Side-chain changes in a nanobody directed at a Geoglobus TOPRIM domain-containing protein

The target was a TOPRIM domain-containing protein from Geoglobus, possibly a single domain of it, and the binder was a 120-residue nanobody. Residues are numbered sequentially along each chain, not by an antibody scheme.

Target sequence: MIGLREFEKLLRLIEELRIESESGAVILVEGRKDTIALRKLGVRGEIIETSTTSNHSIFDAVGERKVVIFTDWDNKGKKLKTRLSELFRNADTGIWDGVSAITGRYIHSVEELPDFIESLYIHHRKRM

Starting nanobody sequence: QVQLQESGGGLVQPGGSLRLSCAASGSISSIYVMGWYRQAPGKQREQVATIIGNFLTRYADSVKGRFTISRDNAKNTVYLQMNSLKPEDTAVYYCNAEYFGGRGITRESWGQGTQVTVSS

The predicted pose of the binder on its target:
């Protein structure tokens, strides 16, 4: 299980993602399960599910808005992140980098984040 | 240090509703969980509802579907909407905040409590 410092950093990264979304950034994920997970984490702005949306449609929907890439951090998700970064050269991947660095030994997907965060809280509260 | 002030308690009939508020002040920047606990006479204090950050809510089984926790970070205030109140909900309700204390530890602060009495 990750330590309290990493847990604190993880929560701050999720809050940063929420703030980006609230400020109008478009978040790119793989599919519907990721959207559901991000909604559980309080992300309220526009999310595009790239597995079911053409590049042309993504461009049209995004327009001039900031893009945040938040795919899974398994091999497939990393490849998708790379392709989306080439497509959207100004896209932010810093939140992805931080979250994957903290969680990557334990979970590999956006879908897993809500349960993982709850488990971390329960684990650290027992130490109290 | 974090200080917590509860309000909104009172006497209500079975089936009624109350909304509790808890305002946090002081060194609030590291608060990561806020929540509500309750203690009836002769019983241990029990968790009622907590919210991790602004998003992950947790509820005791006995209050699921009747109580809703929410948080307004701009006001550093957490709310507990209590609907369909029952006599067994009678207790002193305490606000709790958990915050990172640095160097790998967490700290807690408690309010002084607000009485909720559900009686015909």
């Amino acid at each position: 299980m990750i330590g309290l410092r990493e847990f604190e950093k993880l929560l701050r990264l999720i809050e940063e993602l929420r703030i980006e979304s609230e400020s109008g950034a478009v978040i790119l994920v793989e599919g519907r399960k990721d959207t559901i997970a991000l909604r559980k984490l309080g992300v309220r702005g526009e999310i595009i599910e790239t597995s079911t949306t053409s590049n042309h449609s993504i461009f049209d929907a995004v327009g001039e808005r900031k893009v945040v890439i938040f795919t899974d951090w398994d091999n497939k998700g990393k490849k998708l992140k790379t392709r989306l970064s080439e497509l959207f050269r100004n896209a932010d991947t810093g939140i992805w980098d931080g979250v994957s660095a903290i969680t990557g030994r334990y979970i590999h997907s956006v879908e897993e984040l809500p349960d993982f965060i709850e488990s971390l809280y329960i684990h650290h509260r027992k130490r109290m | 240090q974090v200080q917590l002030q509860e309000s909104g308690g009172g006497l209500v009939q079975p089936g009624g509703s109350l909304r509790l508020s808890c305002a946090a002040s002081g060194s609030i920047s590291s608060i990561y969980v806020m929540g509500w606990y309750r203690q009836a006479p002769g019983k241990q204090r029990e968790q009622v509802a907590t919210i991790i950050g602004n998003f992950l809510t947790r509820y005791a089984d006995s209050v699921k579907g009747r109580f809703t926790i929410s948080r307004d970070n701009a006001k550093n205030t957490v709310y507990l909407q209590m609907n369909s109140l029952k006599p067994e909900d009678t207790a002193v309700y305490y606000c709790n905040a958990e915050y990172f204390g640095g160097r790998g530890i967490t700290r807690e602060s408690w309010g002084q409590g607000t009485q909720v009495t559900v009686s015909s």

The site was largely helical. It combined hydrophobic target residues, including L4, F7, L11, I14, L41, I117 and Y121, with charged ones such as E8, R18, E118 and R125. All structures and outcomes described here were computed, and no affinity was measured. Each variant was compared with its parent, the best design up to that point.

The mutation I52->Q altered a CDR2 residue that packed against target Y121. Predicted binding was greatly reduced. The variant could not be placed reliably on the target, so its contacts were unknown, but a polar amide may be a poor substitute for a hydrocarbon beside this ring.

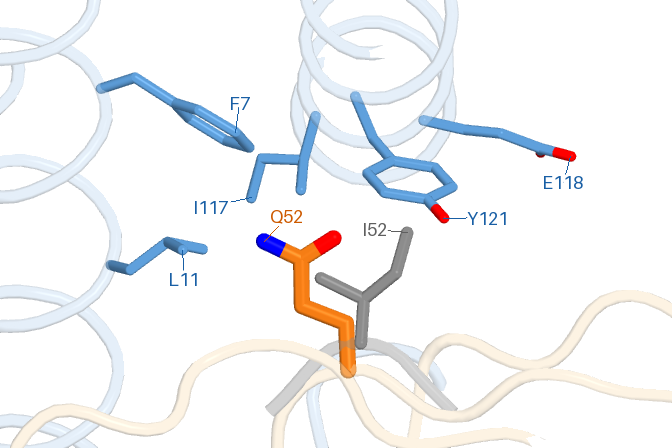
I52->Q laid onto the parent's pose near target F7, L11, I117, E118 and Y121, with the old side chain gray, the new one orange and target residues blue. These views use one predicted model apiece and draw its polar contacts as dashes; the text goes by what most predictions agree on, which may be fewer bonds.

In CDR3, T106->S removed a methyl group from a residue resting on target L4. Predicted affinity increased, and the variant became the parent. Serine still contacted L4, while binder Y32 lost its packing against target Y121. These contacts did not explain the gain.

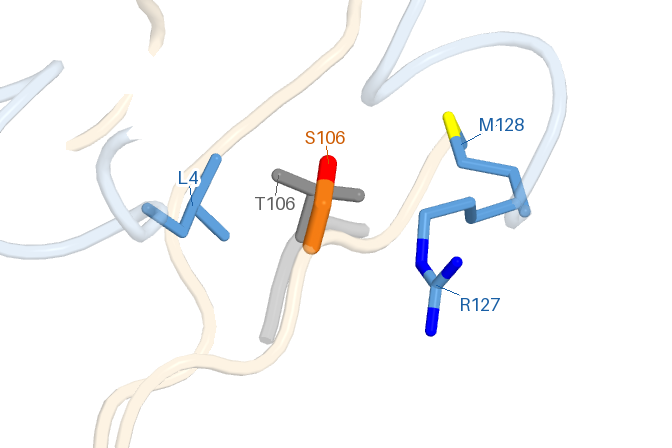
T106->S with target L4, R127 and M128.

L56 in CDR2 lay against target I117 and E118. With L56->M, predicted binding was reduced. Methionine kept both contacts and also reached target P114, so touching more of the surface was not enough. Its flexible, unbranched chain may have fitted less snugly than leucine.

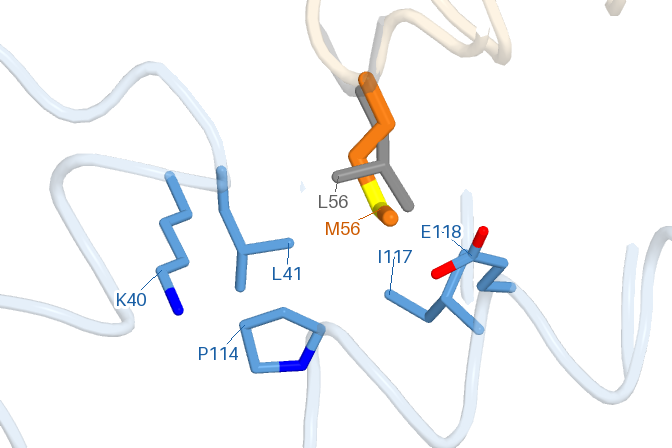
L56->M with target K40, L41, P114, I117 and E118.

I105->T put a polar side chain at a CDR3 position that only grazed target L4. Predicted binding was essentially unchanged, and the mutation was not kept. Threonine made the same marginal contact, suggesting that this position contributed little.

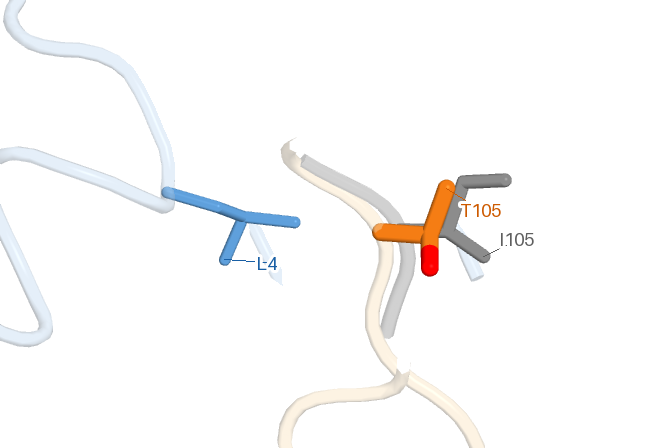
I105->T beside target L4.

In the current parent, binder I52 touched both L11 and Y121 of the target. I52->T caused a large decrease in predicted affinity. Threonine retained only Y121, and the nanobody shifted. Binder F55 left target I14, R18 and L41, while binder Q47 gained a hydrogen bond to target R125 and binder F100 gained packing on target F7 and L11. The smaller, more polar residue apparently could not hold CDR2 in place.

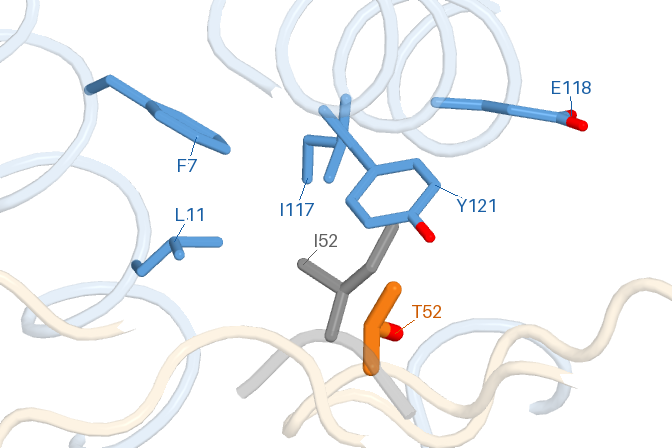
I52->T with target F7, L11, I117, E118 and Y121.

I52->R introduced a long, charged side chain at the same contact with target L11 and Y121. Predicted binding fell sharply. As with glutamine, no dependable pose emerged, consistent with a hydrophobic spot that accommodates polar groups poorly.

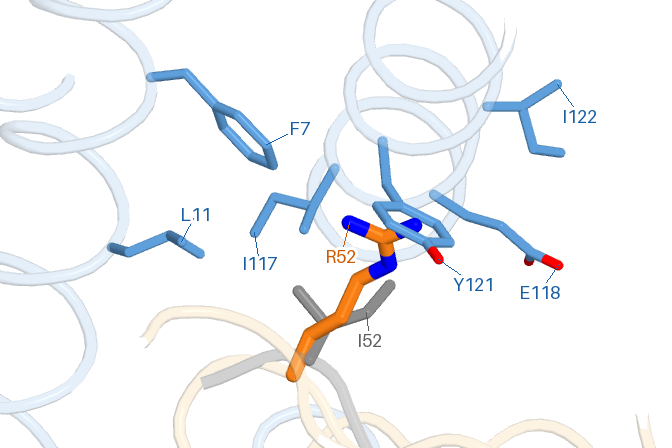
I52->R laid onto the parent's pose, with target F7, L11, I117, E118, Y121 and I122.

Y32 in CDR1 packed on target F7 and L11, and Y32->V replaced its ring with a short, branched group. The decrease in predicted affinity was large. Valine scarcely reached either residue, which suggested that hydrophobicity was of little use here without enough length to span the gap.

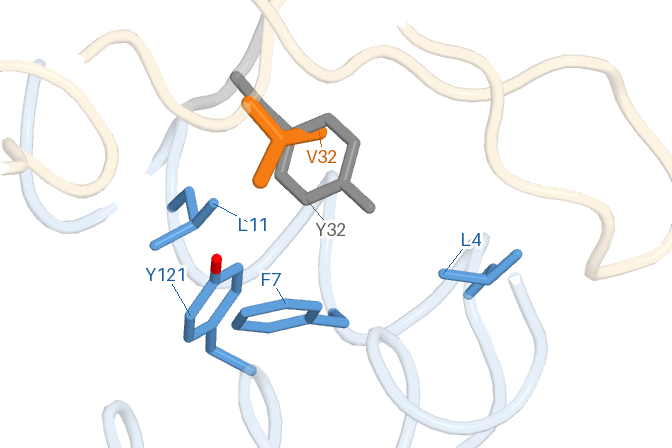
Y32->V with target L4, F7, L11 and Y121.

I52->V shortened the side chain touching target L11 and Y121 by one carbon. Predicted binding was reduced, though less than with the polar replacements. Valine kept Y121 but lost L11. Taken together, the mutations at this position implied a need for both the nonpolar character and the reach of isoleucine.

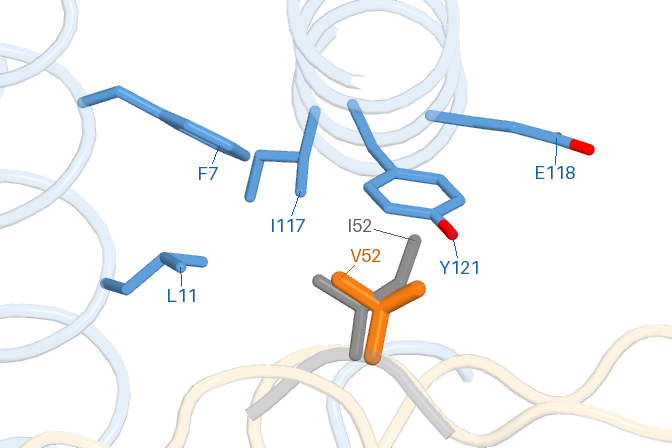
I52->V with target F7, L11, I117, E118 and Y121.

L56->Y placed an aromatic ring where leucine met target I117 and E118. Predicted affinity decreased substantially. Tyrosine packed on target P114 and E118 and hydrogen-bonded to E118, but gave up I117, which binder F55 now touched. Binder I52 also lost target L11, and binder E98 lost packing on target R125 and M128. The ring probably disturbed the wider fit by more than a hydrogen bond could repay.

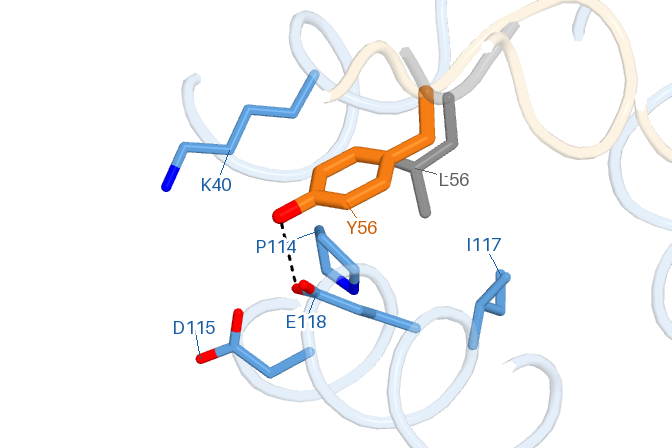
L56->Y with target K40, P114, D115, I117 and E118.

The neighbouring CDR2 residue, F55, covered target L11, I14, R18 and L41. F55->M reduced predicted binding. Methionine lay against target K40, L41 and G42 instead. Binder L56 exchanged target E118 for L41 and P114, and binder F100 gained target L11. A flexible chain seemed unable to fill the patch that the flat ring had occupied.

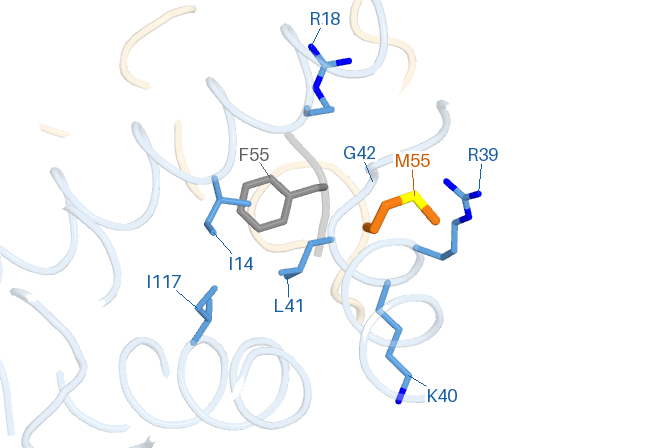
F55->M with target I14, R18, R39, K40, L41, G42 and I117.

F55->I offered a branched aliphatic group to the same patch of target L11, I14, R18 and L41. Here the loss of predicted affinity was large. Isoleucine missed L11 but kept the other contacts, which alone hardly accounted for so steep a drop. Both replacements were consistent with a preference for a broad aromatic face.

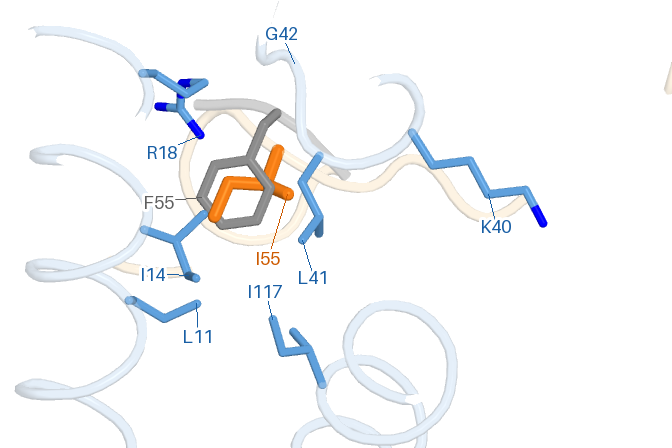
F55->I with target L11, I14, R18, K40, L41, G42 and I117.

V33->A trimmed a CDR1 side chain that packed against target Y121. Predicted binding was improved, and this mutation was carried forward alongside T106->S. Alanine still touched Y121, binder T50 now joined it there, and binder L56 reached target P114. Removing bulk probably let the nanobody settle more closely around the tyrosine.

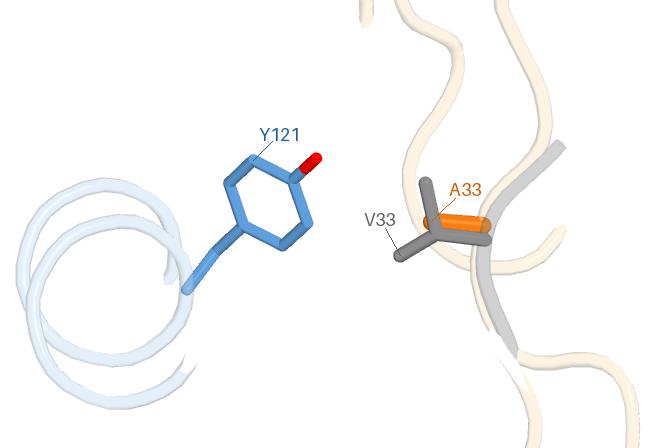
V33->A beside target Y121.

F100 in CDR3 contacted target L4, F7 and E8. With F100->L, predicted affinity increased, making this variant the new parent. Leucine packed on target L4, R5 and E8. Binder S29 gained a backbone hydrogen bond to target R12, binder Y32 gained target L4, and binder S106 moved from L4 to target M128, while binder L56 lost target P114. The smaller side chain may have allowed CDR1 and CDR3 to seat better against the target's N-terminal helix.

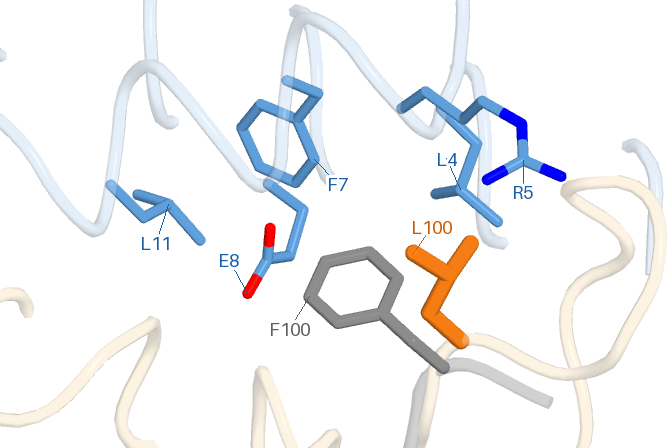
F100->L with target L4, R5, F7, E8 and L11.

Binder Y32 now rested on target L4, F7 and Y121. The mutation Y32->K reduced predicted binding. Lysine retained only F7, and the bond from binder S29 to target R12 disappeared, although binder S106 regained L4. Lysine's long chain may have preserved some packing that valine could not, but neither matched the ring on this hydrophobic surface.

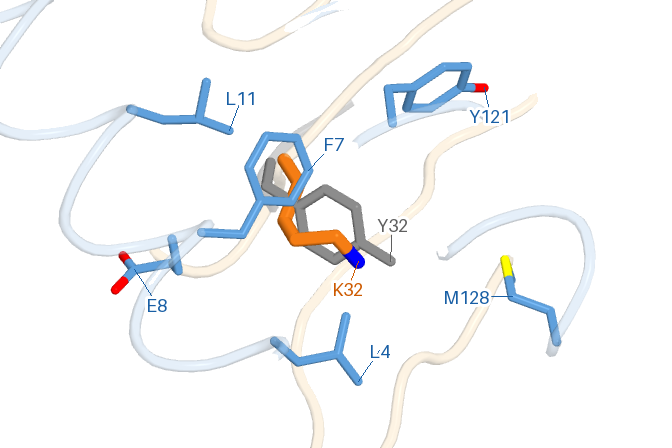
Y32->K with target L4, F7, E8, L11, Y121 and M128.

A33->Y enlarged the small CDR1 residue facing target Y121. A large decrease in predicted affinity followed. The new tyrosine still touched Y121, but binder T50 and R58 no longer did, and R58 also lost target I122. The ring likely held its neighbours away from the target, in keeping with the earlier advantage of alanine over valine.

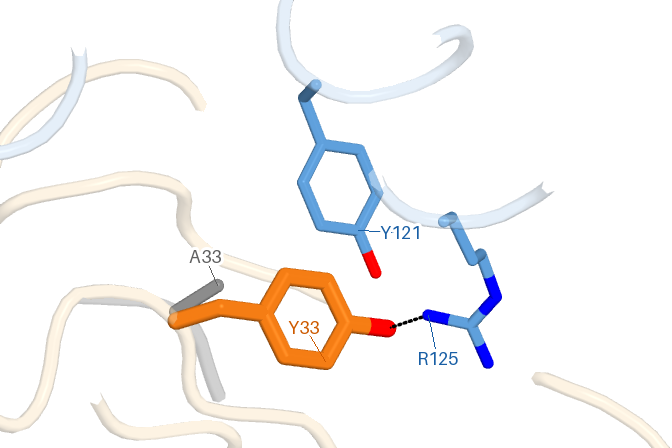
A33->Y with target Y121 and R125.

I105->T was tested again in the updated parent, where isoleucine still only brushed target L4. Predicted affinity stayed about the same, and the parent was retained. Threonine again made little contact, supporting a peripheral role for this position.

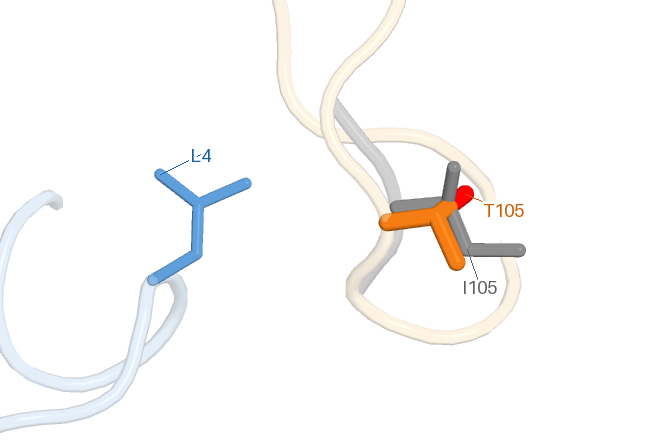
I105->T beside target L4.

R58 in CDR2 formed a salt bridge with target E118 and packed against E118, Y121 and I122. Predicted binding was reduced by R58->Y. Tyrosine made only a faint contact with E118. Arginine probably suited the position because it combined a positive charge for the glutamate with a long stem that could lie along the helix.

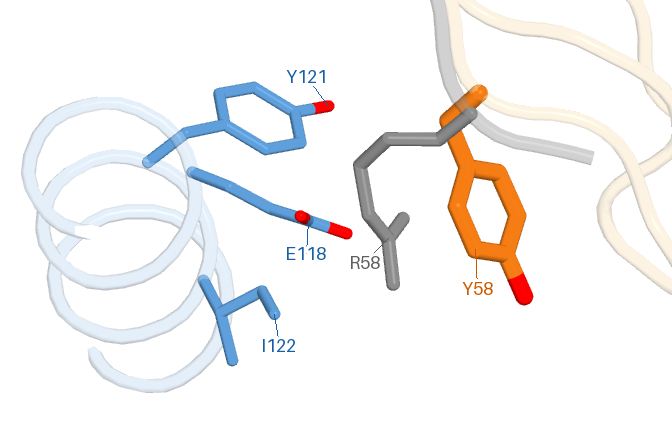
R58->Y with target E118, Y121 and I122.

G53->P changed a CDR2 glycine that made only slight contact with target L11. Predicted affinity dropped steeply. The variant had no trustworthy pose, leaving the cause uncertain. Proline restricts the backbone and may have distorted the loop that carries binder I52, F55 and L56.

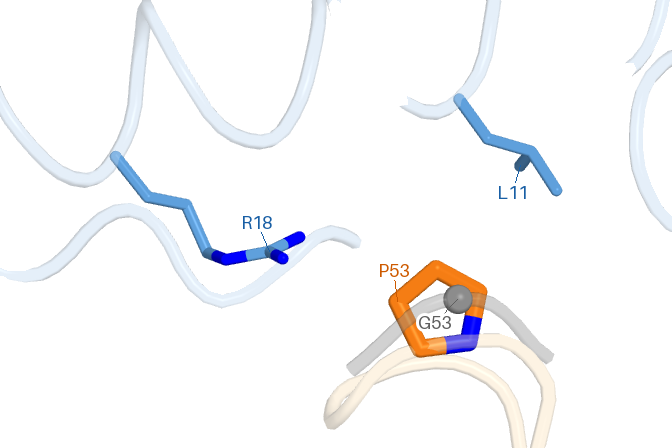
G53->P with target L11 and R18.

The best design overall combined T106->S, V33->A and F100->L, each of which made a side chain smaller. Its predicted binding was greatly improved over the starting nanobody, and its interface was modelled with confidence.

Final nanobody sequence: QVQLQESGGGLVQPGGSLRLSCAASGSISSIYAMGWYRQAPGKQREQVATIIGNFLTRYADSVKGRFTISRDNAKNTVYLQMNSLKPEDTAVYYCNAEYLGGRGISRESWGQGTQVTVSS

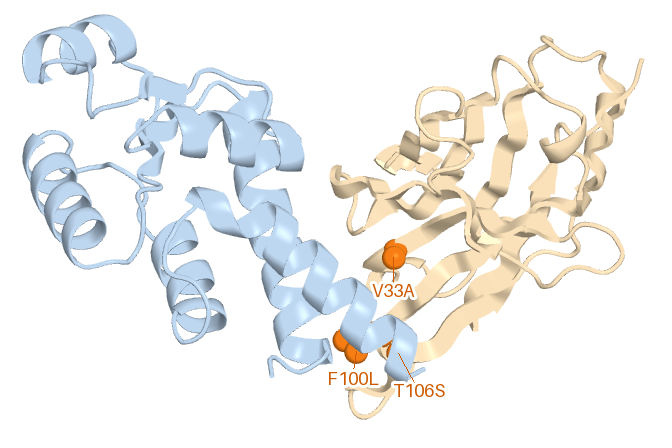
The final complex, with the target pale blue, the binder pale orange and side chains that differ from the start shown as orange spheres.

The predictions favored a binder that fits closely around target Y121 and covers the hydrophobic surface beside it. In CDR2, this meant isoleucine at 52 to touch target L11 and Y121, an aromatic ring at 55 over target L11, I14, R18 and L41, and leucine at 56 against target I117. Arginine at 58 paired with target E118. In CDR1, tyrosine was preferred at 32 and a small side chain at 33. In CDR3, leucine was favored over phenylalanine at 100 and serine over threonine at 106, while 105 accepted isoleucine or threonine. Binder Y37, E98 and E108 made polar contacts with target R125 in both the starting and final designs, but were never mutated, so their importance was untested.

The predictions argued against polar or shorter residues at binder position 52, loss of the ring at 32 or 55, bulk at 33, methionine or tyrosine at 56, loss of the salt bridge at 58, and proline at 53. They favored keeping the well-fitted hydrophobic side chains and trimming selected neighbours, whereas an added contact or hydrogen bond did not by itself raise predicted affinity.